# Design review: a minibinder against a DUF2288 domain-containing protein

The target was a DUF2288 domain-containing protein from Myxococcota.

Target sequence: MSLREKLEAEVLPATWAALEPHARRNALFVVAEGTELVDAAVAVASDDQETVGRWIQDTTIRRPTLDEVTAWDEAPVAFYAIIVQPFVLCRPIG

Starting binder sequence: MSAERFRELAERRFRELLERYRGSSAAGRFGLLADFYEELAGLGPREELREVLEEYERLLRELRAQ

Backbone model:
């Protein structure tokens, strides 16, 4: 089983309540639309430094902004999420 | 801030990053790169600082390749 196949099976829906503690400890990252959540997880887990660096620089992978956290605190949305210890990568659903 | 001051701050932060990078795990290195780029974004790089950012991008590629 490939690393990608393993990680794809670990993607789960999550509530904001489940993710908020990770944001508070600066361990939550949002993956931009246009890049698969699983591909981001594979790049981080496999130490694909070139890809990870590029995605961080162009904000494909980034921490949520204060405005986003505030909005989700007030009107929680659901996410797809995957753990790449000690970090969590996520994307809002719809 | 001036371009000269931005370059000085960016260089100092990059050297601090290098000191921690060799000893970190794969996920740790991801976290260090994320911290570094977030700090640079917070400083608001200017167009006149493009040469400086290009130099650090080359060095970051070398760091990411280790």
């Amino acid at each position: 089983m490939s690393l990608r196949e393993k990680l794809e099976a670990e993607v789960l829906p999550a509530t904001w309540a489940a993710l908020e503690p990770h944001a508070r400890r600066n361990a939550l990252f949002v993956v931009a639309e246009g890049t698969e959540l699983v591909d981001a997880a594979v790049a981080v887990a496999s130490d694909d430094q070139e890809t990870v660096g590029r995605w961080i620089q162009d904000t494909t992978i980034r921490r949520p902004t204060l405005d986003e956290v505030t909005a989700w605190d007030e009107a929680p949305v659901a996410f797809y999420a995957i753990i790449v210890q000690p970090f969590v990568l996520c994307r809002p659903i719809g | 801030m001036s371009a000269e001051r931005f370059r000085e701050l960016a260089e100092r932060r990059f050297r601090e990053l290098l000191e921690r990078y060799r000893g970190s795990s794969a996920a740790g290195r991801f976290g260090l790169l994320a911290d570094f780029y977030e700090e640079l974004a917070g400083l608001g790089p200017r167009e006149e600082l493009r040469e400086v950012l290009e130099e650090y991008e080359r060095l970051l590629r070398e760091l990411r390749a280790q």

All structures and effects on binding were computed, not measured, and reflect a model's judgement of the interface.

## 1. Y21H and Y37N

The first variant replaced two binder tyrosines: Tyr21 in helix 1, which hydrogen-bonded to target Gln49, and Tyr37 in helix 2, which lay against target Ile56 and Gln57. Once Y21H and Y37N were made, the predicted interaction with the target was undermined. The binder could not be placed reliably. Shorter side chains may have failed to reach the tyrosines' partners, though neither mutation was tested alone. The starting design was kept.

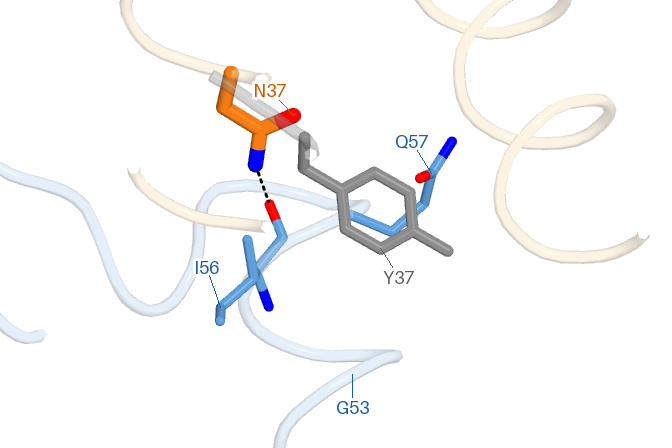
Y37N, with the old side chain in gray, the new one in orange, and target Gly53, Ile56 and Gln57 in blue. Dashes in these pictures mark polar contacts in a single prediction; the text goes by what most predictions agree on, which may be fewer bonds.

## 2. A26I

Binder Ala26, in helix 2, rested against target Asp47. Introduced into the starting design, A26I produced a loss in predicted binding and was dropped. No dependable arrangement of the complex emerged. A bulky, branched hydrocarbon may fit poorly beside a carboxylate where a methyl group had sufficed.

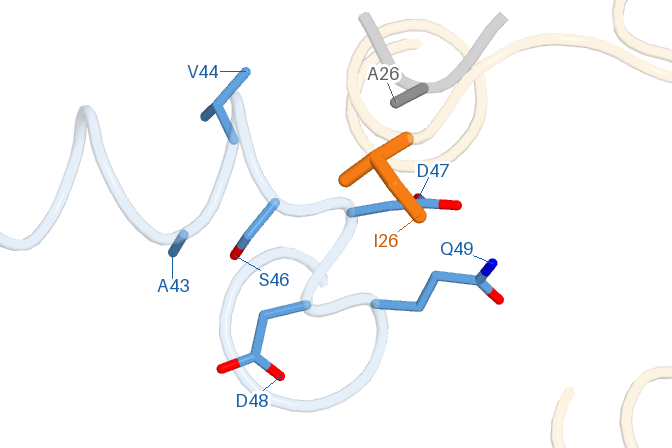
A26I, with the variant laid onto the earlier design's pose, beside target Ala43, Val44, Ser46, Asp47, Asp48 and Gln49.

## 3. F30Y

Binder Phe30, in helix 2, sat in a hydrophobic patch formed by target Phe29, Val44, Val52, Ile56, Ile61 and Phe87. With F30Y, computed affinity for the target worsened, and phenylalanine stayed. The tyrosine's contacts were uncertain, but burying a hydroxyl among nonpolar side chains would probably cost it the hydrogen bonds it makes with water.

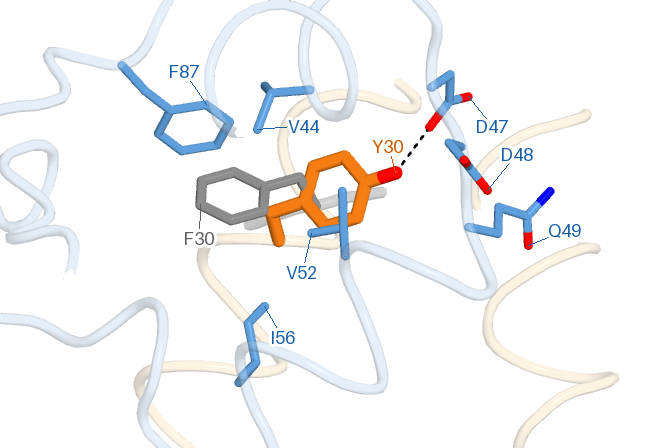
F30Y with target Val44, Asp47, Asp48, Gln49, Val52, Ile56 and Phe87.

## 4. R29K and A34G

In binder helix 2, Arg29 formed a salt bridge with target Asp47, and Ala34 touched target Phe29. R29K and A34G left the binder's modelled hold looser than that of the starting design, and both were discarded. The bound position was unresolved. Lysine keeps the charge but lacks arginine's paired hydrogen-bond geometry, while glycine removes a packing methyl and tends to destabilize helices, so either could have contributed.

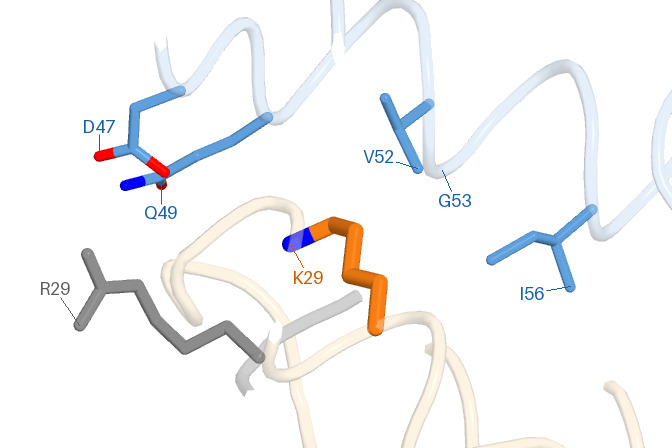
R29K with target Asp47, Gln49, Val52, Gly53 and Ile56.

## 5. F30L

This variant put leucine in place of binder Phe30, whose ring reached across the target's hydrophobic patch to residues including Val52 and Ile61. With F30L present, the binder's hold was predicted to loosen, so the mutation was not kept. There was no trustworthy complex to inspect. Since leucine is also nonpolar, the result suggested that the ring's size or flat shape mattered too.

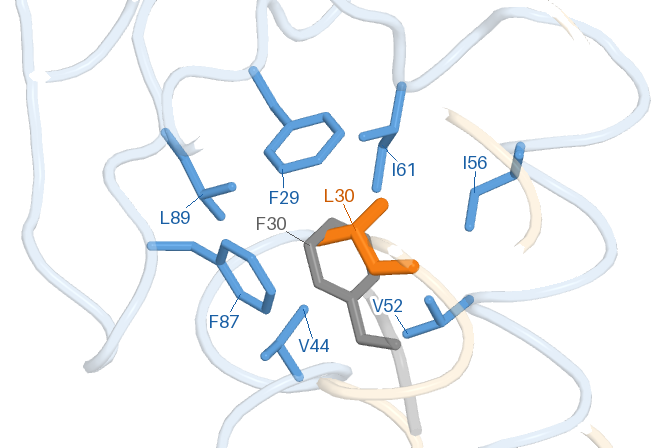
F30L with target Phe29, Val44, Val52, Ile56, Ile61, Phe87 and Leu89.

## 6. A27H and R64N

The binder was changed by A27H and R64N, where Ala27 in helix 2 had met target Phe87 and Arg64 in helix 3 had leaned on target Gln49. What followed for predicted binding was impairment, and the starting design stood. New contacts could not be assigned. Histidine may have crowded the target's ring, or asparagine may have been too short to replace arginine.

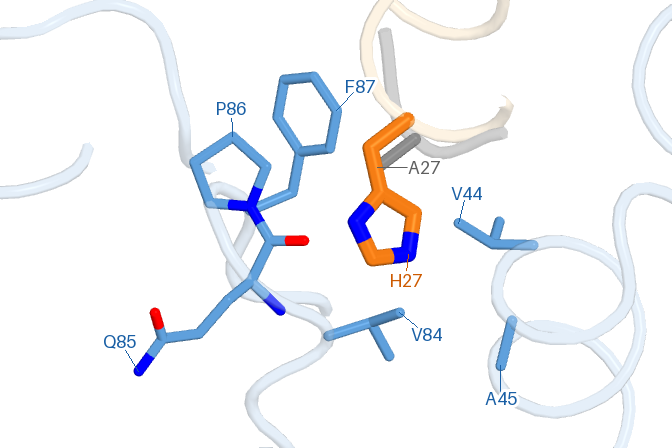
A27H with target Val44, Ala45, Val84, Gln85, Pro86 and Phe87.

## 7. A27F and E57N

Binder Ala27 adjoined target Phe87, while binder Glu57, in helix 3, only grazed target Gln57. Once A27F and E57N were made, the computed interaction weakened, and neither was retained. The variant's placement was doubtful. Together with the histidine result, this hinted at little room around binder position 27, although a second mutation clouded each comparison.

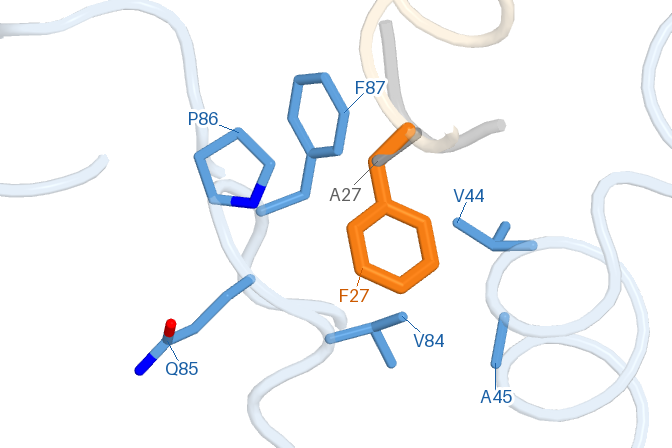
A27F with target Val44, Ala45, Val84, Gln85, Pro86 and Phe87.

## 8. D35M

Binder Asp35, in helix 2, made a salt bridge with target Arg63. Introduced into the starting design, D35M produced a loss in modelled binding and was set aside. The structure was too uncertain to show where methionine went, but an uncharged side chain cannot maintain an ion pair, which was the likeliest explanation.

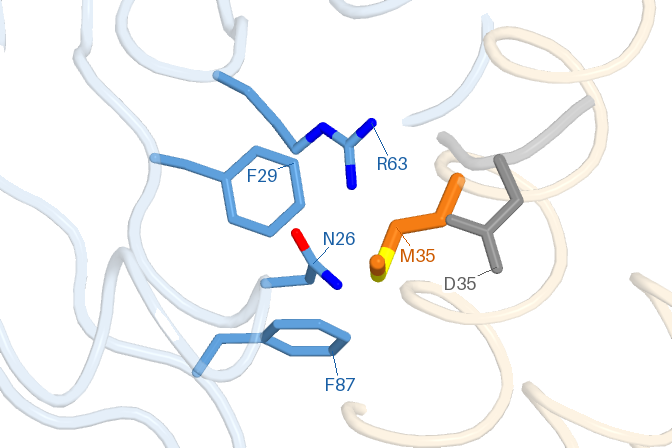
D35M with target Asn26, Phe29, Arg63 and Phe87.

## 9. E38V and R64L

Binder Glu38, in helix 2, also paired with target Arg63, and binder Arg64 lay against target Gln49. With E38V and R64L, predicted affinity worsened, leaving the starting design in place. No reliable binding mode was found. Both mutations put hydrocarbon next to polar target residues, and the loss of the glutamate's charge was one plausible cause.

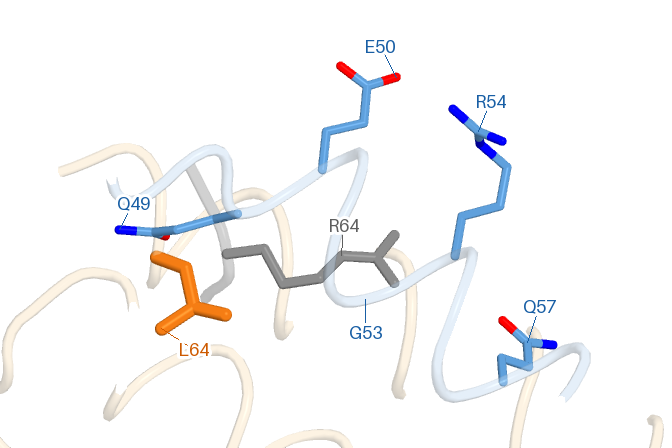
R64L, with the variant laid onto the earlier design's pose, beside target Gln49, Glu50, Gly53, Arg54 and Gln57.

## 10. L33I and A34P

In binder helix 2, Leu33 brushed target Gly53 and Ile56, and Ala34 contacted target Phe29. L33I and A34P left the expected hold on the target looser, and both were rejected. The docking remained unclear. Proline lacks the backbone hydrogen-bond donor a helix relies on and may have distorted the main binding helix, though the isoleucine's effect could not be separated.

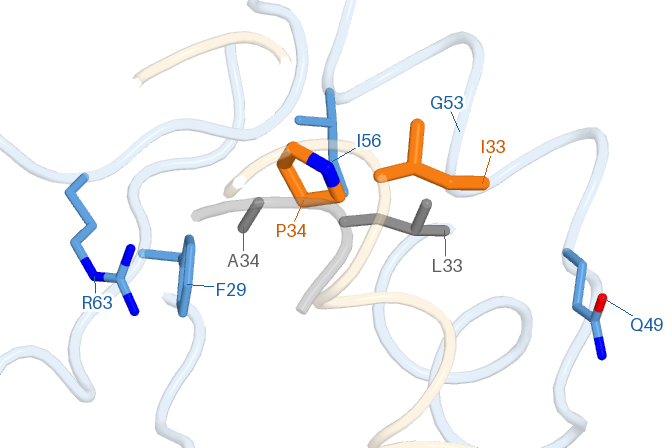
A34P and L33I, with the variant laid onto the earlier design's pose, beside target Phe29, Gln49, Gly53, Ile56 and Arg63.

## 11. L9R and R29K

Binder Leu9, in helix 1, had no consistent contact with the target, whereas binder Arg29 paired with target Asp47. With L9R and R29K present, the hold was predicted to loosen, and the starting design remained the best design so far. The interface could not be defined. Lysine may again have substituted poorly for arginine, or a charge at position 9 may have disturbed the binder's own fold.

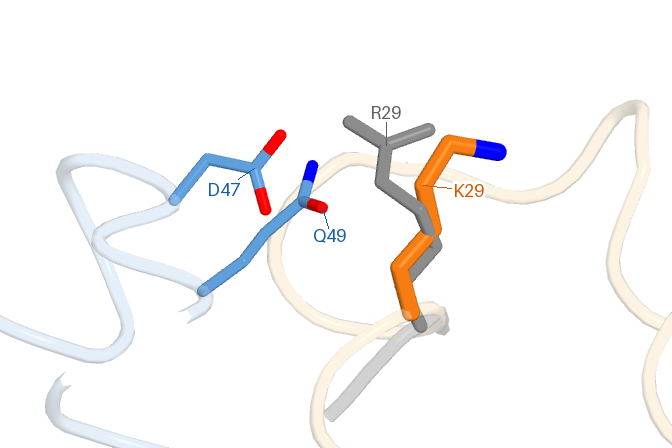
R29K, with the variant laid onto the earlier design's pose, beside target Asp47 and Gln49.

## 12. L53F and L59K

The binder was changed by L53F and L59K, at two helix 3 leucines that made no lasting contact with the target. What followed for predicted binding was a large enhancement, and this variant became the best design so far.

Binder Phe53 now lay against target Gln57, while binder Lys59 still had no regular partner on the target. The larger ring probably extended the interface by reaching the glutamine. Lysine might have helped indirectly by suiting the binder's surface, so the gain belonged to the pair.

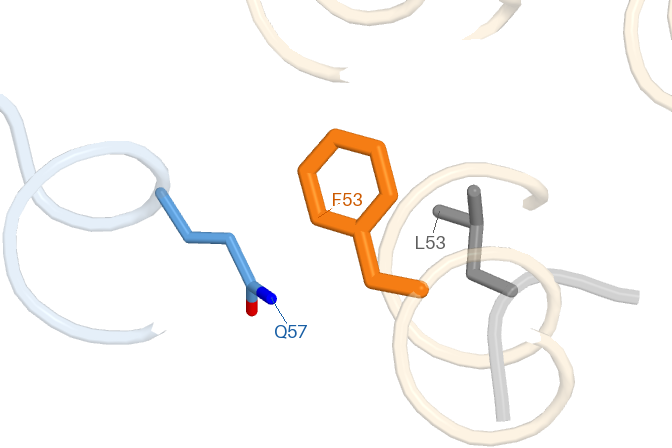
L53F beside target Gln57, with the old binder laid onto the new pose.

## 13. E57V

In the best design so far, binder Glu57 hydrogen-bonded to target Gln57. Once E57V was made, the modelled interaction was strengthened, and the mutation was carried forward with L53F and L59K.

Binder Val57 gave up that bond and only skimmed target Gln49, Glu50 and Gly53, but a backbone hydrogen bond appeared between binder Arg61 and target Gln49. The valine's light contacts hardly explained the gain. A compact, uncharged residue may have let helix 3 settle better, or relieved repulsion from target Glu50.

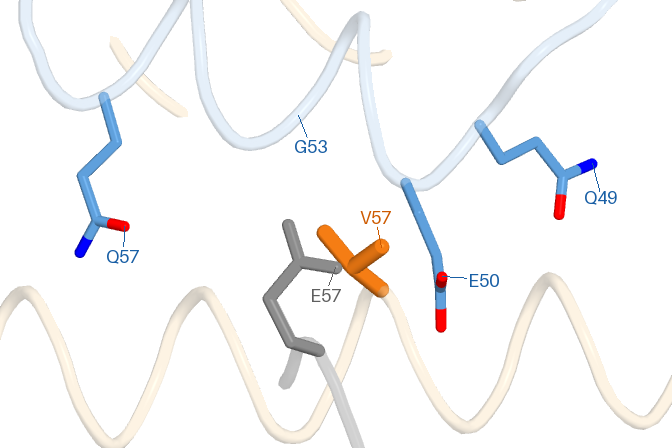
E57V with target Gln49, Glu50, Gly53 and Gln57.

## 14. F30R and V57A

Binder Phe30 still occupied the target's hydrophobic patch, and binder Val57 lightly touched target Gln49, Glu50 and Gly53. Introduced into the best design so far, F30R and V57A produced a large loss in predicted binding and were dropped. The binder no longer had a credible bound position. Forcing a charge into the nonpolar patch was the likelier cause, given the earlier results at position 30, though alanine may have added to it.

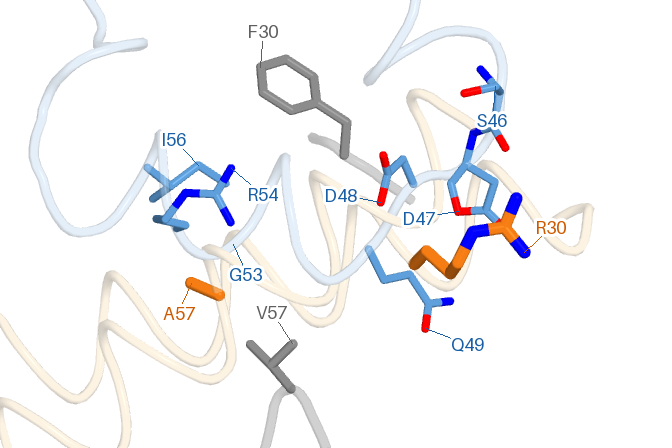
F30R and V57A, with the variant laid onto the earlier design's pose, beside target Ser46, Asp47, Asp48, Gln49, Gly53, Arg54 and Ile56.

## 15. R5E and A34Y

Binder Arg5, in helix 1, made no persistent target contact, while binder Ala34 by now touched target Phe29 and Ile56. With R5E and A34Y, computed affinity improved, and both joined the best design so far.

Binder Tyr34 kept the alanine's partners, reached target Arg62 and Arg63, and hydrogen-bonded to the backbone of that Arg63. Meanwhile, binder Tyr37 lost a hydrogen bond to the backbone of target Gln57. A ring covering nonpolar surface, with its hydroxyl satisfied, plausibly outweighed that loss, but a contribution from R5E could not be excluded.

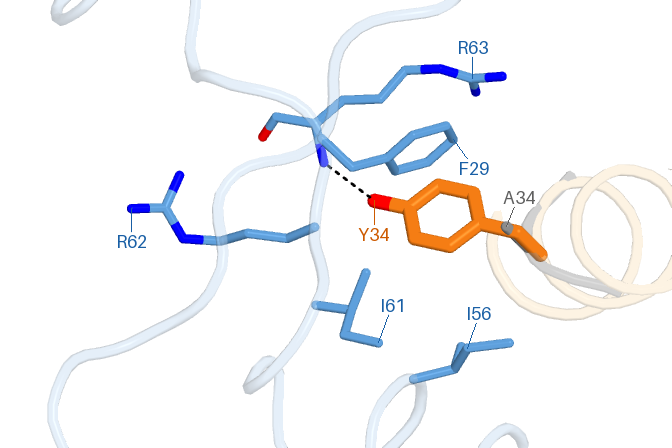
A34Y with target Phe29, Ile56, Ile61, Arg62 and Arg63.

## 16. R29L and Y34F

Binder Arg29 supplied the salt bridge to target Asp47, and binder Tyr34 the hydrogen bond to the backbone of target Arg63. R29L and Y34F left the predicted hold looser than in the best design so far, and neither was adopted.

Binder Leu29 scarcely reached target Asp47, while binder Phe34 kept the ring's packing without the hydrogen bond. Elsewhere, binder Leu33 and Leu60 gained contact with target Gln49, and binder Val57 with target Glu50. Binder Tyr21 lost its bond to target Gln49, and binder Ala26 and Ala27 parted from target Ala45 and Val84, respectively. The added packing apparently could not replace what was lost, though the two mutations' shares were unknown.

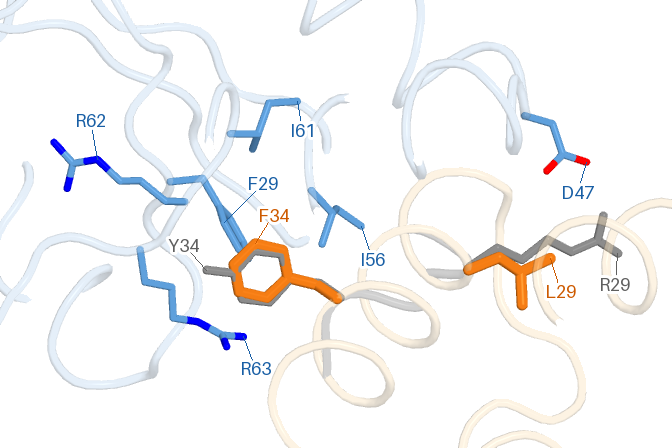
Y34F and R29L with target Phe29, Asp47, Ile56, Ile61, Arg62 and Arg63.

## 17. F30L and D35E

Binder Phe30 spanned the target's hydrophobic patch, and binder Asp35 paired with target Arg63. With F30L and D35E present, the binder's hold was predicted to loosen, and the best design so far was unchanged.

Binder Leu30 still met target Phe29, Val44, Ile56 and Phe87 but missed Val52 and Ile61. Binder Glu35, despite its charge, found no stable partner. Binder Leu33 and Leu60 again picked up target Gln49, and binder Val57 target Glu50, while binder Tyr21, Ala26 and Ala27 lost their respective links to target Gln49, Ala45 and Phe87. Leucine probably underfilled the patch, consistent with F30L alone, and glutamate's extra length may have misplaced its charge.

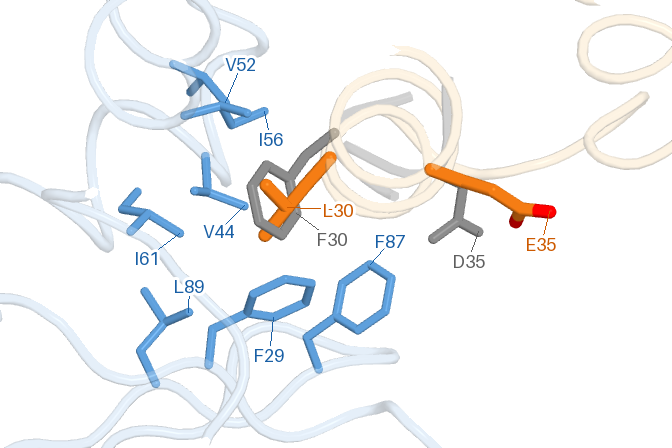
F30L and D35E with target Phe29, Val44, Val52, Ile56, Ile61, Phe87 and Leu89.

## The final design

The best design overall was variant 15, which carried R5E, A34Y, L53F, E57V and L59K. It was predicted to bind far better than the starting design, and its interface was modelled with confidence.

Final binder sequence: MSAEEFRELAERRFRELLERYRGSSAAGRFGLLYDFYEELAGLGPREELREVFEEYVRKLRELRAQ

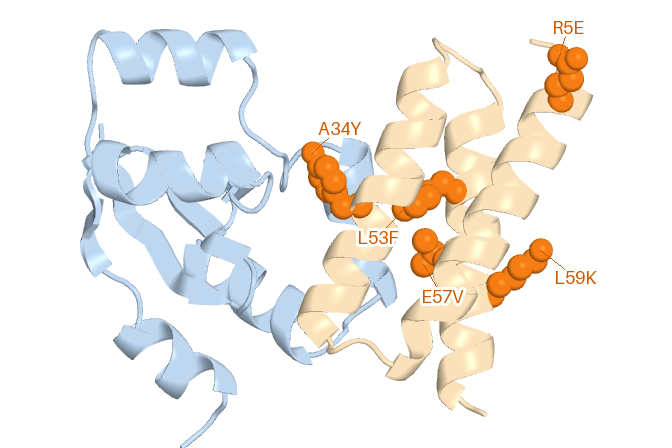
The whole final complex, with the target in pale blue, the binder in pale orange and the side chains that differ from the start as orange spheres.

## What this target wants from a binder

The predictions favored an interface built on binder helix 2, with Phe30 filling the patch of target Phe29, Val44, Val52, Ile56, Ile61 and Phe87. Salt bridges flanked it, from binder Arg29 to target Asp47 and from binder Asp35 to target Arg63. Small side chains suited binder positions 26 and 27. Tyrosine at binder position 34, introduced alongside R5E, combined aromatic packing with a bond to the target's backbone. Binder Tyr37 covered target Ile56 and Gln57, and binder Tyr21 hydrogen-bonded to target Gln49.

On binder helix 3, the predictions favored valine over glutamate at position 57, the only gain traced to a single mutation, and phenylalanine at 53 together with lysine at 59. In the final model, binder Phe53 lay on target Gly53 and Gln57, binder Glu54 hydrogen-bonded to target Gln57, and binder Val57 and Arg61 rested against target Gln49.

The clearest changes to avoid, each predicted to weaken binding alone, were tyrosine or leucine at binder position 30, isoleucine at 26 and methionine at 35. Paired mutations argued less directly against a charge at 30, large rings at 27, glycine or proline at 34, and shortening Tyr21 or Tyr37. Every variant that altered a salt-bridging residue at binder position 29, 35 or 38 was predicted to bind less well, even when the charge was kept.